# A helical minibinder against DNA polymerase III subunit chi

Picture a phenylalanine on a surface loop, with a tryptophan on the neighboring helix and a proline-rich stretch nearby. That is our site on the chi subunit of DNA polymerase III from Gammaproteobacteria.

Here is the target: MTRVDFYLTSEINAQEILRLACRVLEKAYEQNCQVYVLAESMIQANQLNDLLWTFRDVSFIPHQLVGESLPIPPPIQIGCDIEQSPTQEVLLNLQKNIPENFDQFQRIIEIVPNDESFHQHALEHQQFFEAHTCEIHRHDLRKK

And here is our starting binder, 81 residues long: DDDDDDFDALLELLEEEEEEEQSEEVKELRKQLKKEMWKEFLEEAAEEGNVEGVYSPSAMRKLAIKTLYRLSIILAAMRQQ

Modelled complex:
């Protein structure tokens, strides 16, 4: 049974959304999770990859773009094609649509920007996941 | 007199300093240095067969501190030119 976590943020700016993604990835890494990030495009994948290098100057969040040749694969890998995922533990879905093989993941994470259209999409995703017996968790980061 | 307290204080000080304005040149230098230190670290670990815990938070934090120390030396040298 797949668990789904929605992070509702007060931000709408794309750069701040990616910074939140970095914080989510940092938390998952600290919990020893293997994560595949499904970016909207390779442009977004590259932006996130670069941001993870500079996100916290006093730490390394081990990551790569999927398909890069590293001697030891890191726990966080980023791409824009669900078929390239090297893990079935955690999916950070930054795409608008839910991938068809979503139920192969133990956990799915989605970030919901503070915009009416994104809120509507998140509701549709929640209804979809509920119809497929997923366990839903909501994290409202908009509080002070 | 706890060594962890001194270490955490140093990390917080370094983070505050980096939150200040930095030129895009310094940000790019920092990024490239982190990548270089990372690559060397992984290559050494793979050659020695020491792959367990290579991505542990403790190991990565130590690598980050080494990187910031190297960056401070480079920046100091640039100021003396």
């Amino acid at each position: 049974m797949t668990r789904v976590d929605f992070y509702l943020t007060s931000e709408i700016n794309a750069q701040e959304i990616l910074r939140l993604a970095c914080r989510v990835l940092e938390k998952a890494y600290e919990q020893n999770c293997q994560v595949y990030v499904l970016a909207e495009s390779m442009i977004q994948a590259n932006q996130l990859n670069d941001l993870l290098w500079t996100f916290r100057d006093v730490s390394f969040i081990p990551h790569q773009l999927v398909g890069e040749s590293l001697p030891i694969p890191p726990p966080i890998q980023i791409g824009c094609d669900i078929e390239q995922s090297p893990t079935q533990e955690v999916l950070l879905n930054l795409q608008k649509n839910i991938p068809e093989n979503f139920d192969q993941f133990q956990r799915i994470i989605e970030i919901v920007p503070n915009d009416e259209s994104f809120h509507q999409h998140a509701l549709e995703h929640q209804q979809f996941f509920e119809a497929h017996t997923c366990e839903i968790h909501r994290h409202d980061l908009r509080k002070k | 007199d706890d060594d962890d307290d001194d270490f955490d204080a140093l990390l917080e000080l370094l983070e505050e300093e980096e939150e200040e304005e930095q030129s895009e040149e310094v940000k790019e230098l920092r990024k490239q240095l982190k990548k270089e230190m990372w690559k060397e670290f992984l290559e050494e670990a793979a050659e020695e067969g020491n792959v367990e815990g290579v991505y542990s938070p403790s190991a990565m934090r130590k690598l980050a501190i080494k990187t910031l120390y190297r960056l401070s030396i480079i920046l100091a040298a640039m100021r003396q030119q």

The phenylalanine is target Phe60 and the tryptophan is target Trp53. Every structure we discuss is computed, and so is every verdict on binding; nothing is measured. In each round, a script makes substitutions in the best binder so far, the incumbent, and we compare the two.

## The face over target Trp53 and Phe60

We begin with p.Leu11Val + p.Lys34Phe + p.Ala64Ile. Binder Leu11, in helix 1, touches target Val58. Binder Lys34, in helix 2, lies against target Trp53 and Phe60 and hydrogen-bonds to the backbone of Trp53, Arg56 and Ser59. Binder Ala64, in helix 3, meets target Val58, Ser59 and Phe60.

In this variant, predicted recognition of the target is intact, and the incumbent stays. The new side chains keep the same nonpolar partners, but binder Phe34 cannot make lysine's hydrogen bonds. Gains and losses may be cancelling.

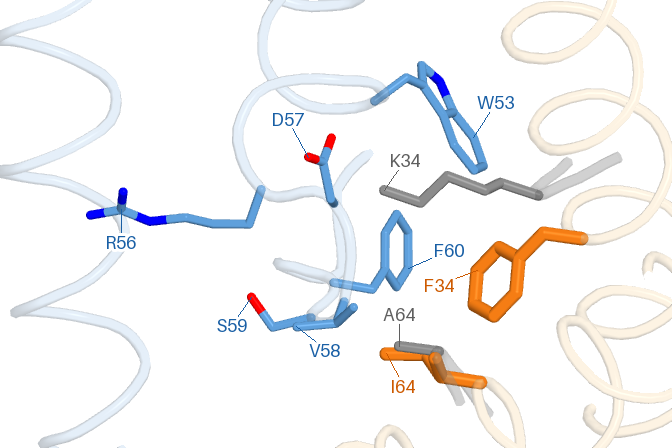
Close-up of p.Lys34Phe + p.Ala64Ile near target Trp53 and Arg56 through Phe60, with old side chains gray, new ones orange and target residues blue. These views use one predicted model apiece and draw its polar contacts as dashes; the description keeps to bonds found in a majority of the models.

Round two is p.Lys39Arg, at a helix 2 position with no lasting hold on the target. According to the structural model, it leaves binding essentially unaffected, so we pass it over. Arginine finds no partner either, and it preserves the charge.

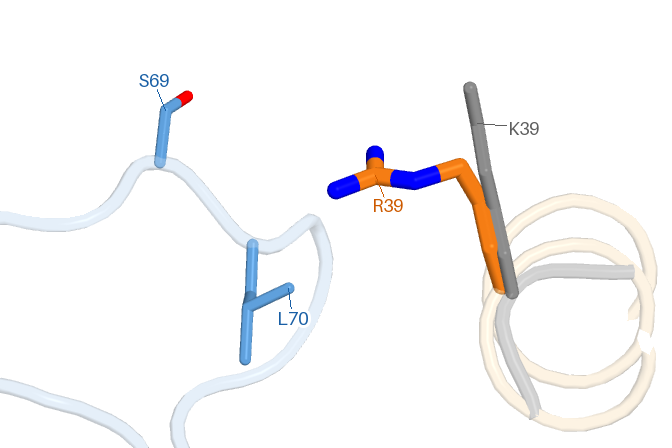
Close-up of p.Lys39Arg with target Ser69 and Leu70.

Next comes p.Lys31Phe + p.Met60Phe. Binder Lys31, in helix 2, forms a salt bridge with target Asp50 and touches Trp53 and Thr54. Binder Met60, in helix 3, rests against target Phe60 and Pro62.

The predicted direction for binding is downward, and we keep the incumbent. The new ring at binder position 60 retains methionine's partners, while the one at 31 touches only target Trp53. The lost salt bridge is a plausible cost, though we cannot separate the substitutions.

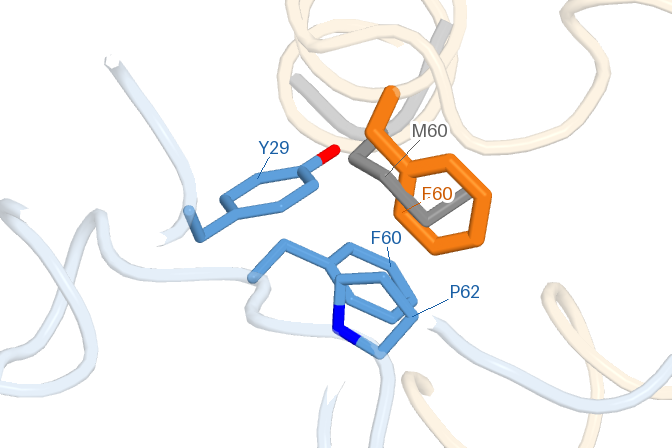
Close-up of p.Met60Phe with target Tyr29, Phe60 and Pro62.

## The proline-rich loop and the flanks

Round four brings p.Ala46Ile + p.Met78Arg. Binder Ala46, in helix 2, only grazes target Pro71 and Ile72, and binder Met78, in helix 3, has no regular partner.

Predicted binding after this pair is improved, and it becomes the incumbent. Binder Ile46 now settles against Pro71 and Ile72, while Arg78 stays unengaged. The binder also repositions, bringing its Met60 to target Tyr29 and its Arg30 into a hydrogen bond with the target Thr54 backbone. A larger hydrocarbon side chain probably fills space that alanine leaves open.

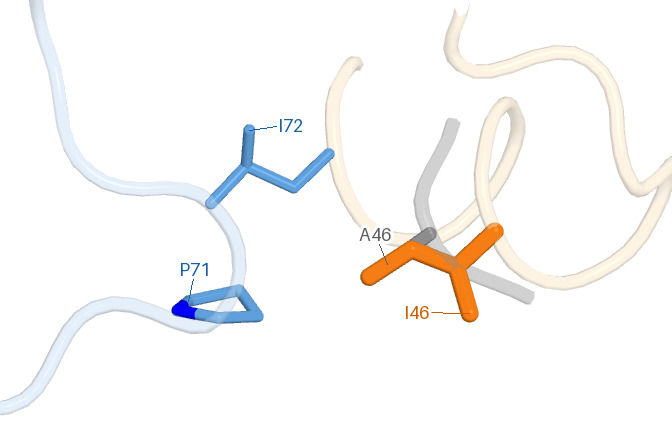
Close-up of p.Ala46Ile with target Pro71 and Ile72.

Now to binder helix 1, with p.Asp5Tyr + p.Leu11Ile + p.Glu19Met. Asp5 has no consistent contact, Leu11 now brushes target Leu141, and Glu19 brushes target Phe55 and Arg56.

In this variant, computed recognition is about the same, and nothing carries forward. Binder Tyr5 reaches target Gln31 and Cys33, Ile11 meets Leu141, and Met19 meets Phe55. These peripheral contacts apparently add little.

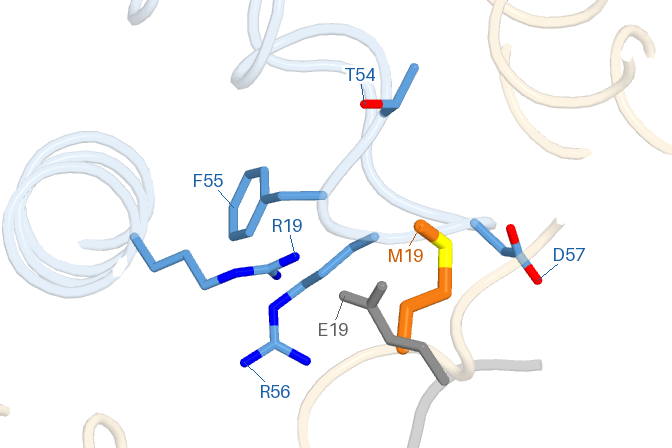
Close-up of p.Glu19Met with target Arg19 and Thr54 through Asp57.

Round six is p.Asp8Val + p.Met60Val. Binder Asp8, in helix 1, is unengaged, whereas Met60 spans target Tyr29, Phe60 and Pro62.

According to the model, the pair decreases binding, so the incumbent holds. Binder Val8 contacts nothing steadily, Val60 reaches only target Phe60, and binder Trp38 loses target Leu70 and Pro74. Valine may lack the reach of the long, flexible methionine, although it is not tested alone.

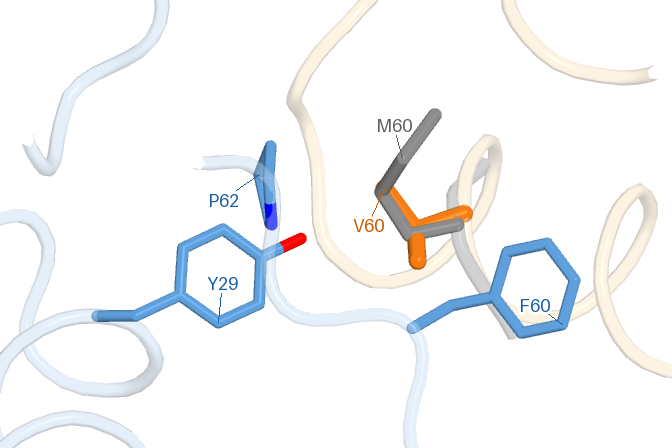
Close-up of p.Met60Val with target Tyr29, Phe60 and Pro62.

Then we have p.Ile46Ala, reverting the binder residue that sits against target Pro71 and Ile72. The predicted direction is downward, so isoleucine stays. Alanine once more scarcely reaches that pair. Because binder Arg78 is present on both sides of this comparison, we can credit Ile46 with a contribution of its own, probably through nonpolar packing.

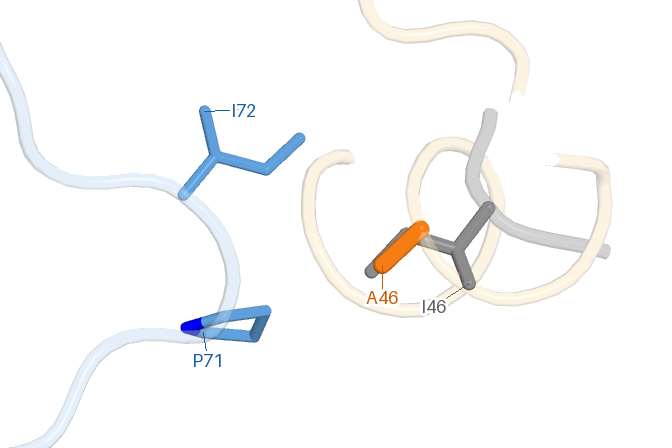
Close-up of p.Ile46Ala with target Pro71 and Ile72.

## The binder's loops and its first helix

Round eight is p.Gln22Arg, in the loop after binder helix 1, where glutamine hydrogen-bonds to target Asp57. Predicted binding afterward is about unchanged, and we keep glutamine. You might expect a salt bridge, but the arginine makes no stable contact here. Opposite charges nearby do not guarantee a pairing.

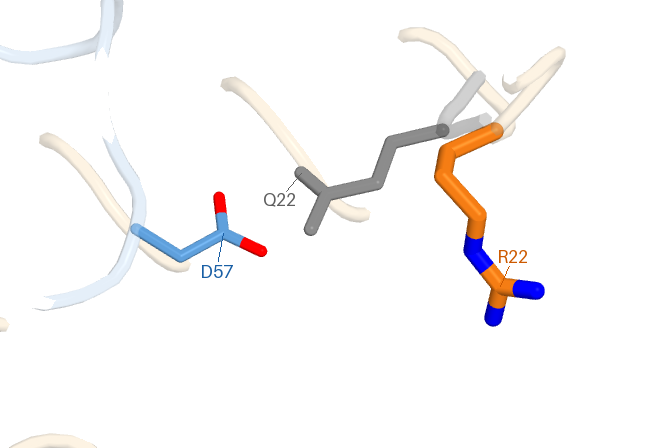
Close-up of p.Gln22Arg with target Asp57.

Round nine combines p.Asp6Leu + p.Gln22Arg + p.Tyr55Glu. Binder Asp6, in helix 1, is free, and Gln22 bonds to target Asp57. Binder Tyr55, in the loop before helix 3, covers target Pro62 and Ile72 through Pro75. It also hydrogen-bonds to the Ile72 backbone and, through its own backbone, to target Tyr29.

In this variant, predicted recognition is poorer, and we discard it. Binder Leu6 touches target Arg107, and Arg22 does bridge to Asp57. Binder Glu55 keeps the Tyr29 bond but touches only Pro62 and Pro74. A charge beside these nonpolar rings may be costly, though the blame could be shared.

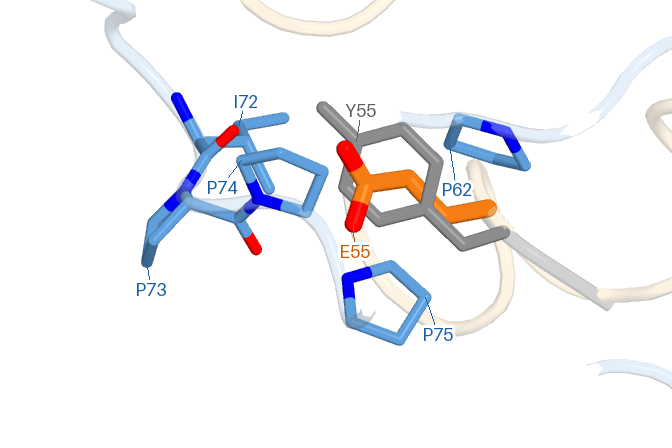
Close-up of p.Tyr55Glu with target Pro62 and Ile72 through Pro75.

Next, p.Asp5Trp replaces an unengaged aspartate near the binder's amino terminus. According to the model, binding is essentially unaffected, and the incumbent remains. The indole lies against target Val24, Ala28, Gln31 and Ile109. As with tyrosine here, extra contact brings no evident benefit, perhaps because this end of the helix is loosely held.

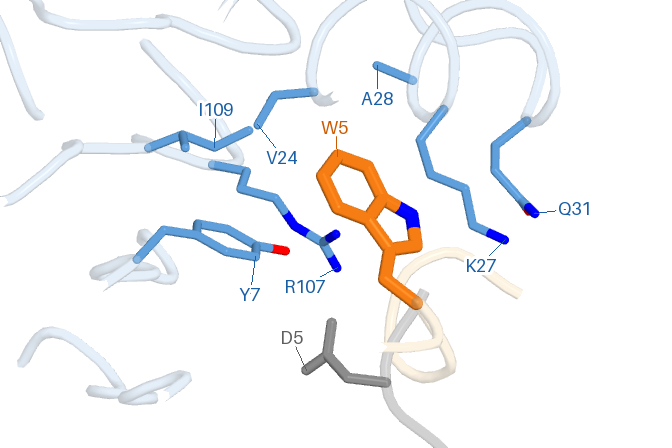
Close-up of p.Asp5Trp with target Tyr7, Val24, Lys27, Ala28, Gln31, Arg107 and Ile109.

Round eleven, p.Asp8Ala, removes another free aspartate from binder helix 1. Predicted binding moves in neither direction, so we leave it behind. Alanine has no partner either. This tolerance hints that the trouble in round six comes from binder position 60, though alanine is an imperfect stand-in for valine.

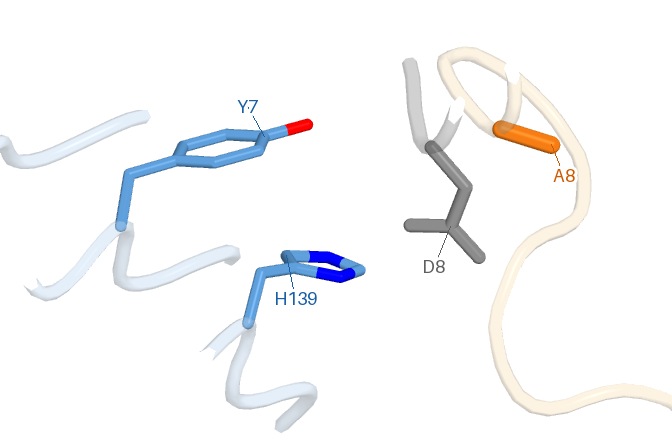
Close-up of p.Asp8Ala with target Tyr7 and His139.

Now consider p.Tyr55Asn, replacing the binder ring that covers target Pro62 and Ile72 through Pro75. Predicted binding after this substitution is improved, and we have a new incumbent.

Binder Asn55 keeps the backbone bond to target Tyr29 and the contact with Pro62, but gives up the rest. Binder Lys34 gains a bond to the target Arg56 backbone, yet that also appears in round nine. The contacts do not explain this result. Perhaps a small, neutral residue suits the binder's loop better than either tyrosine or glutamate.

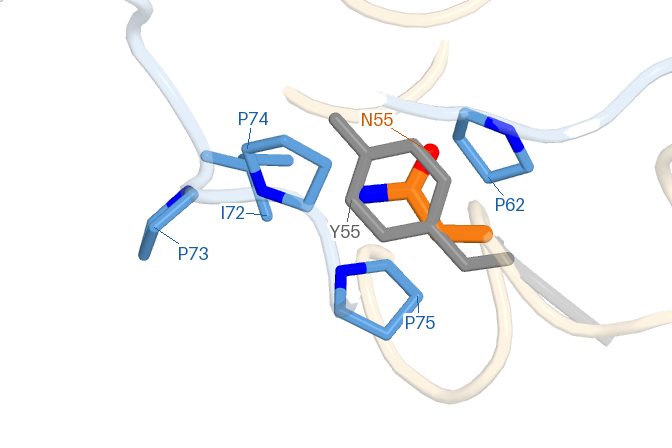
Close-up of p.Tyr55Asn with target Pro62 and Ile72 through Pro75.

One step along that loop is p.Ser56Phe. Binder Ser56 hydrogen-bonds through its backbone to target Tyr29. In this variant, predicted recognition is far poorer, and serine stays.

The backbone bond survives, while binder Gln22 loses its bond to target Asp57, which hardly accounts for so large a drop. Serine often caps the start of a helix, and this one immediately precedes helix 3, so a bulky ring may disturb the local geometry.

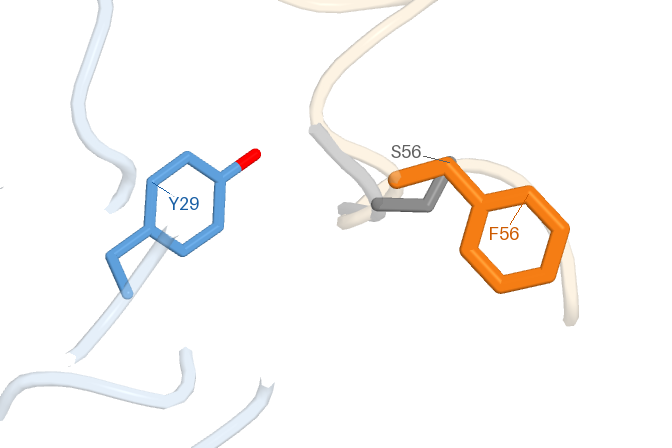
Close-up of p.Ser56Phe with target Tyr29.

Round fourteen is p.Lys34Arg + p.Ser56Gln. Binder Lys34 lies against target Trp53 and Phe60 and bonds to the backbone of Trp53, Arg56 and Ser59; binder Ser56 bonds to target Tyr29.

According to the model, the pair decreases binding, and we set it aside. Binder Arg34 adds a bond to the target Asp57 backbone, and Gln56 keeps the Tyr29 bond, but binder Gln22 again loses Asp57. A preference for serine at 56 would fit both rounds, although the arginine may contribute.

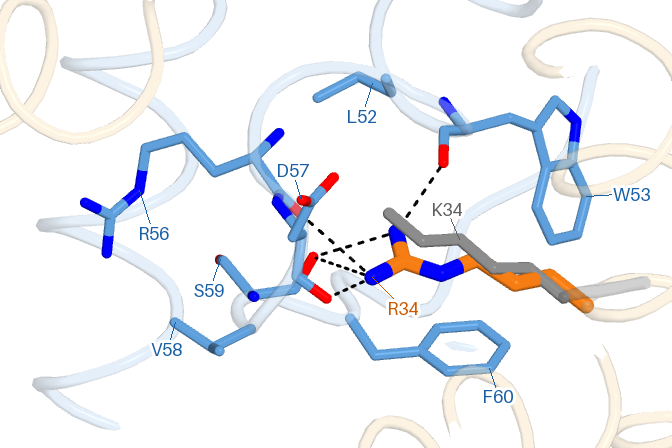
Close-up of p.Lys34Arg with target Leu52, Trp53 and Arg56 through Phe60.

## Around target Asp57 and Val58

We return to binder helix 3 for p.Ala64Leu, where alanine now touches only target Phe60. The predicted direction is upward, and leucine joins the incumbent.

It reaches both Val58 and Phe60 of the target. Binder Leu68 lets go of target Asp57 and Val58, and binder Arg30 loses its Thr54 bond, but better filling of this hydrophobic patch seems to outweigh that. Isoleucine brings no net gain in round one, though it differs in shape and comes with other substitutions.

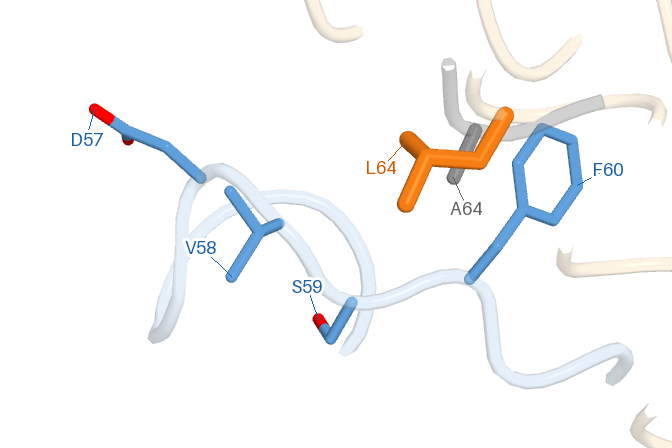
Close-up of p.Ala64Leu with target Asp57 through Phe60.

Round sixteen is p.Gln22Arg + p.Lys27Ile + p.Asn50Lys. In this incumbent, none of the outgoing binder residues holds the target steadily: Gln22 and Asn50 sit in loops, and Lys27 in helix 2.

Predicted binding afterward is improved, and all three carry forward. Binder Arg22 forms a salt bridge with target Asp57, Ile27 leans on target Thr54, and Lys50 stays free. Either new contact could help. Arginine alone is neutral in round eight, on an earlier incumbent, so we cannot simply credit the bridge.

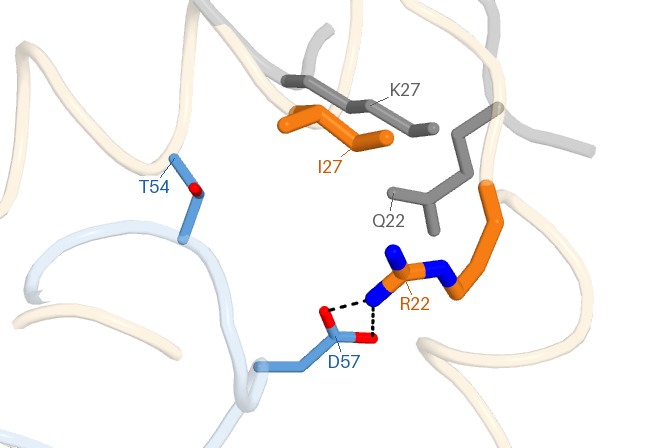
Close-up of p.Gln22Arg + p.Lys27Ile with target Thr54 and Asp57.

We then revisit p.Lys39Arg, with binder Lys39 still unengaged. In this variant, computed recognition is intact, and the incumbent stands. Arginine again finds no partner, suggesting that either basic residue serves.

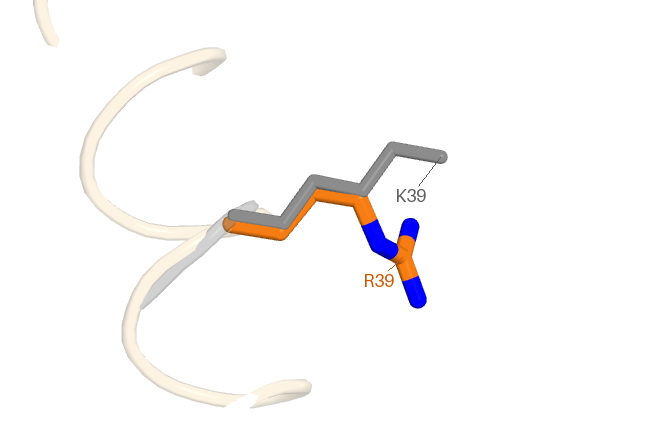
Close-up of p.Lys39Arg, with no target residue near enough to draw.

Round eighteen is p.Arg30Glu + p.Leu64Trp. Binder Arg30, in helix 2, forms a salt bridge with target Asp57, and binder Leu64 sits against target Val58 and Phe60.

According to the model, the pair decreases binding, so we decline it. Binder Glu30 still touches Asp57, now like charge against like. Binder Trp64 keeps leucine's partners and bonds to the Asp57 backbone, but the binder shifts, and its Lys34 loses its bonds to the target Arg56 and Asp57 backbone. Repulsion, crowding or both could be responsible.

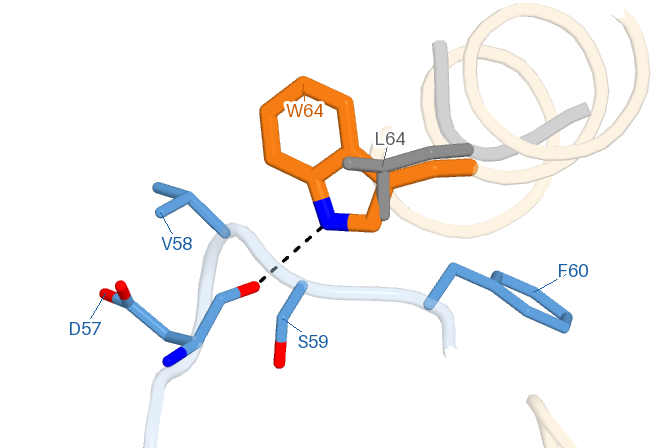
Close-up of p.Leu64Trp with target Asp57 through Phe60.

## What this surface asks of a binder

The best design overall is the incumbent from round sixteen: DDDDDDFDALLELLEEEEEEERSEEVIELRKQLKKEMWKEFLEEAIEEGKVEGVNSPSAMRKLLIKTLYRLSIILAARRQQ

It carries p.Gln22Arg + p.Lys27Ile + p.Ala46Ile + p.Asn50Lys + p.Tyr55Asn + p.Ala64Leu + p.Met78Arg. Its predicted binding is far better than the starting design's, and its interface is modelled with confidence.

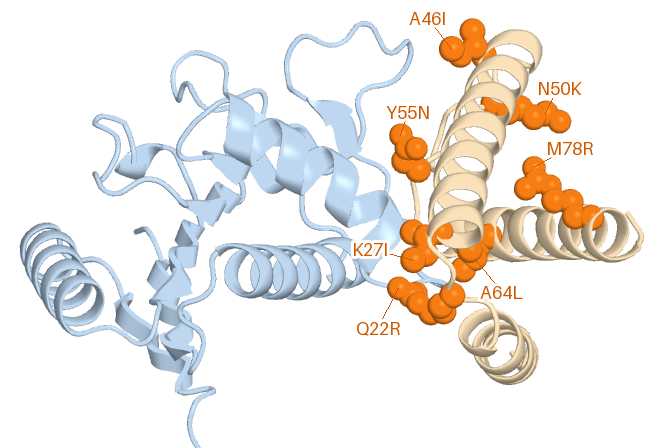
The whole final complex, with the target pale blue, the binder pale orange and side chains that differ from the start as orange spheres.

So what do the predictions favor? First, fitted nonpolar side chains: binder Leu64 against target Val58 and Phe60, and binder Ile46 against target Pro71 and Ile72. Each beats alanine in a direct comparison. Binder Trp38, Met60 and Leu63 complete the cover over target Phe60, though their individual worth is not isolated.

Second, with less certainty, they favor positive charges along the polar edge. Binder Arg22 and Arg30 pair with target Asp57, binder Lys31 with target Asp50, and binder Arg61 with target Glu30, while binder Lys34 bonds to the target backbone beside Trp53. Third, they favor small, neutral polar residues at binder positions 55 and 56, asparagine and serine, whose backbone engages target Tyr29.

The clearest thing to avoid is bulk at binder position 56. Combined substitutions also caution against glutamate at 30 or 55, phenylalanine at 31, tryptophan at 64 and replacing Met60. Extra contacts from the start of helix 1 bring no predicted gain; what the predictions reward is fit around target Phe60 and the proline-rich loop.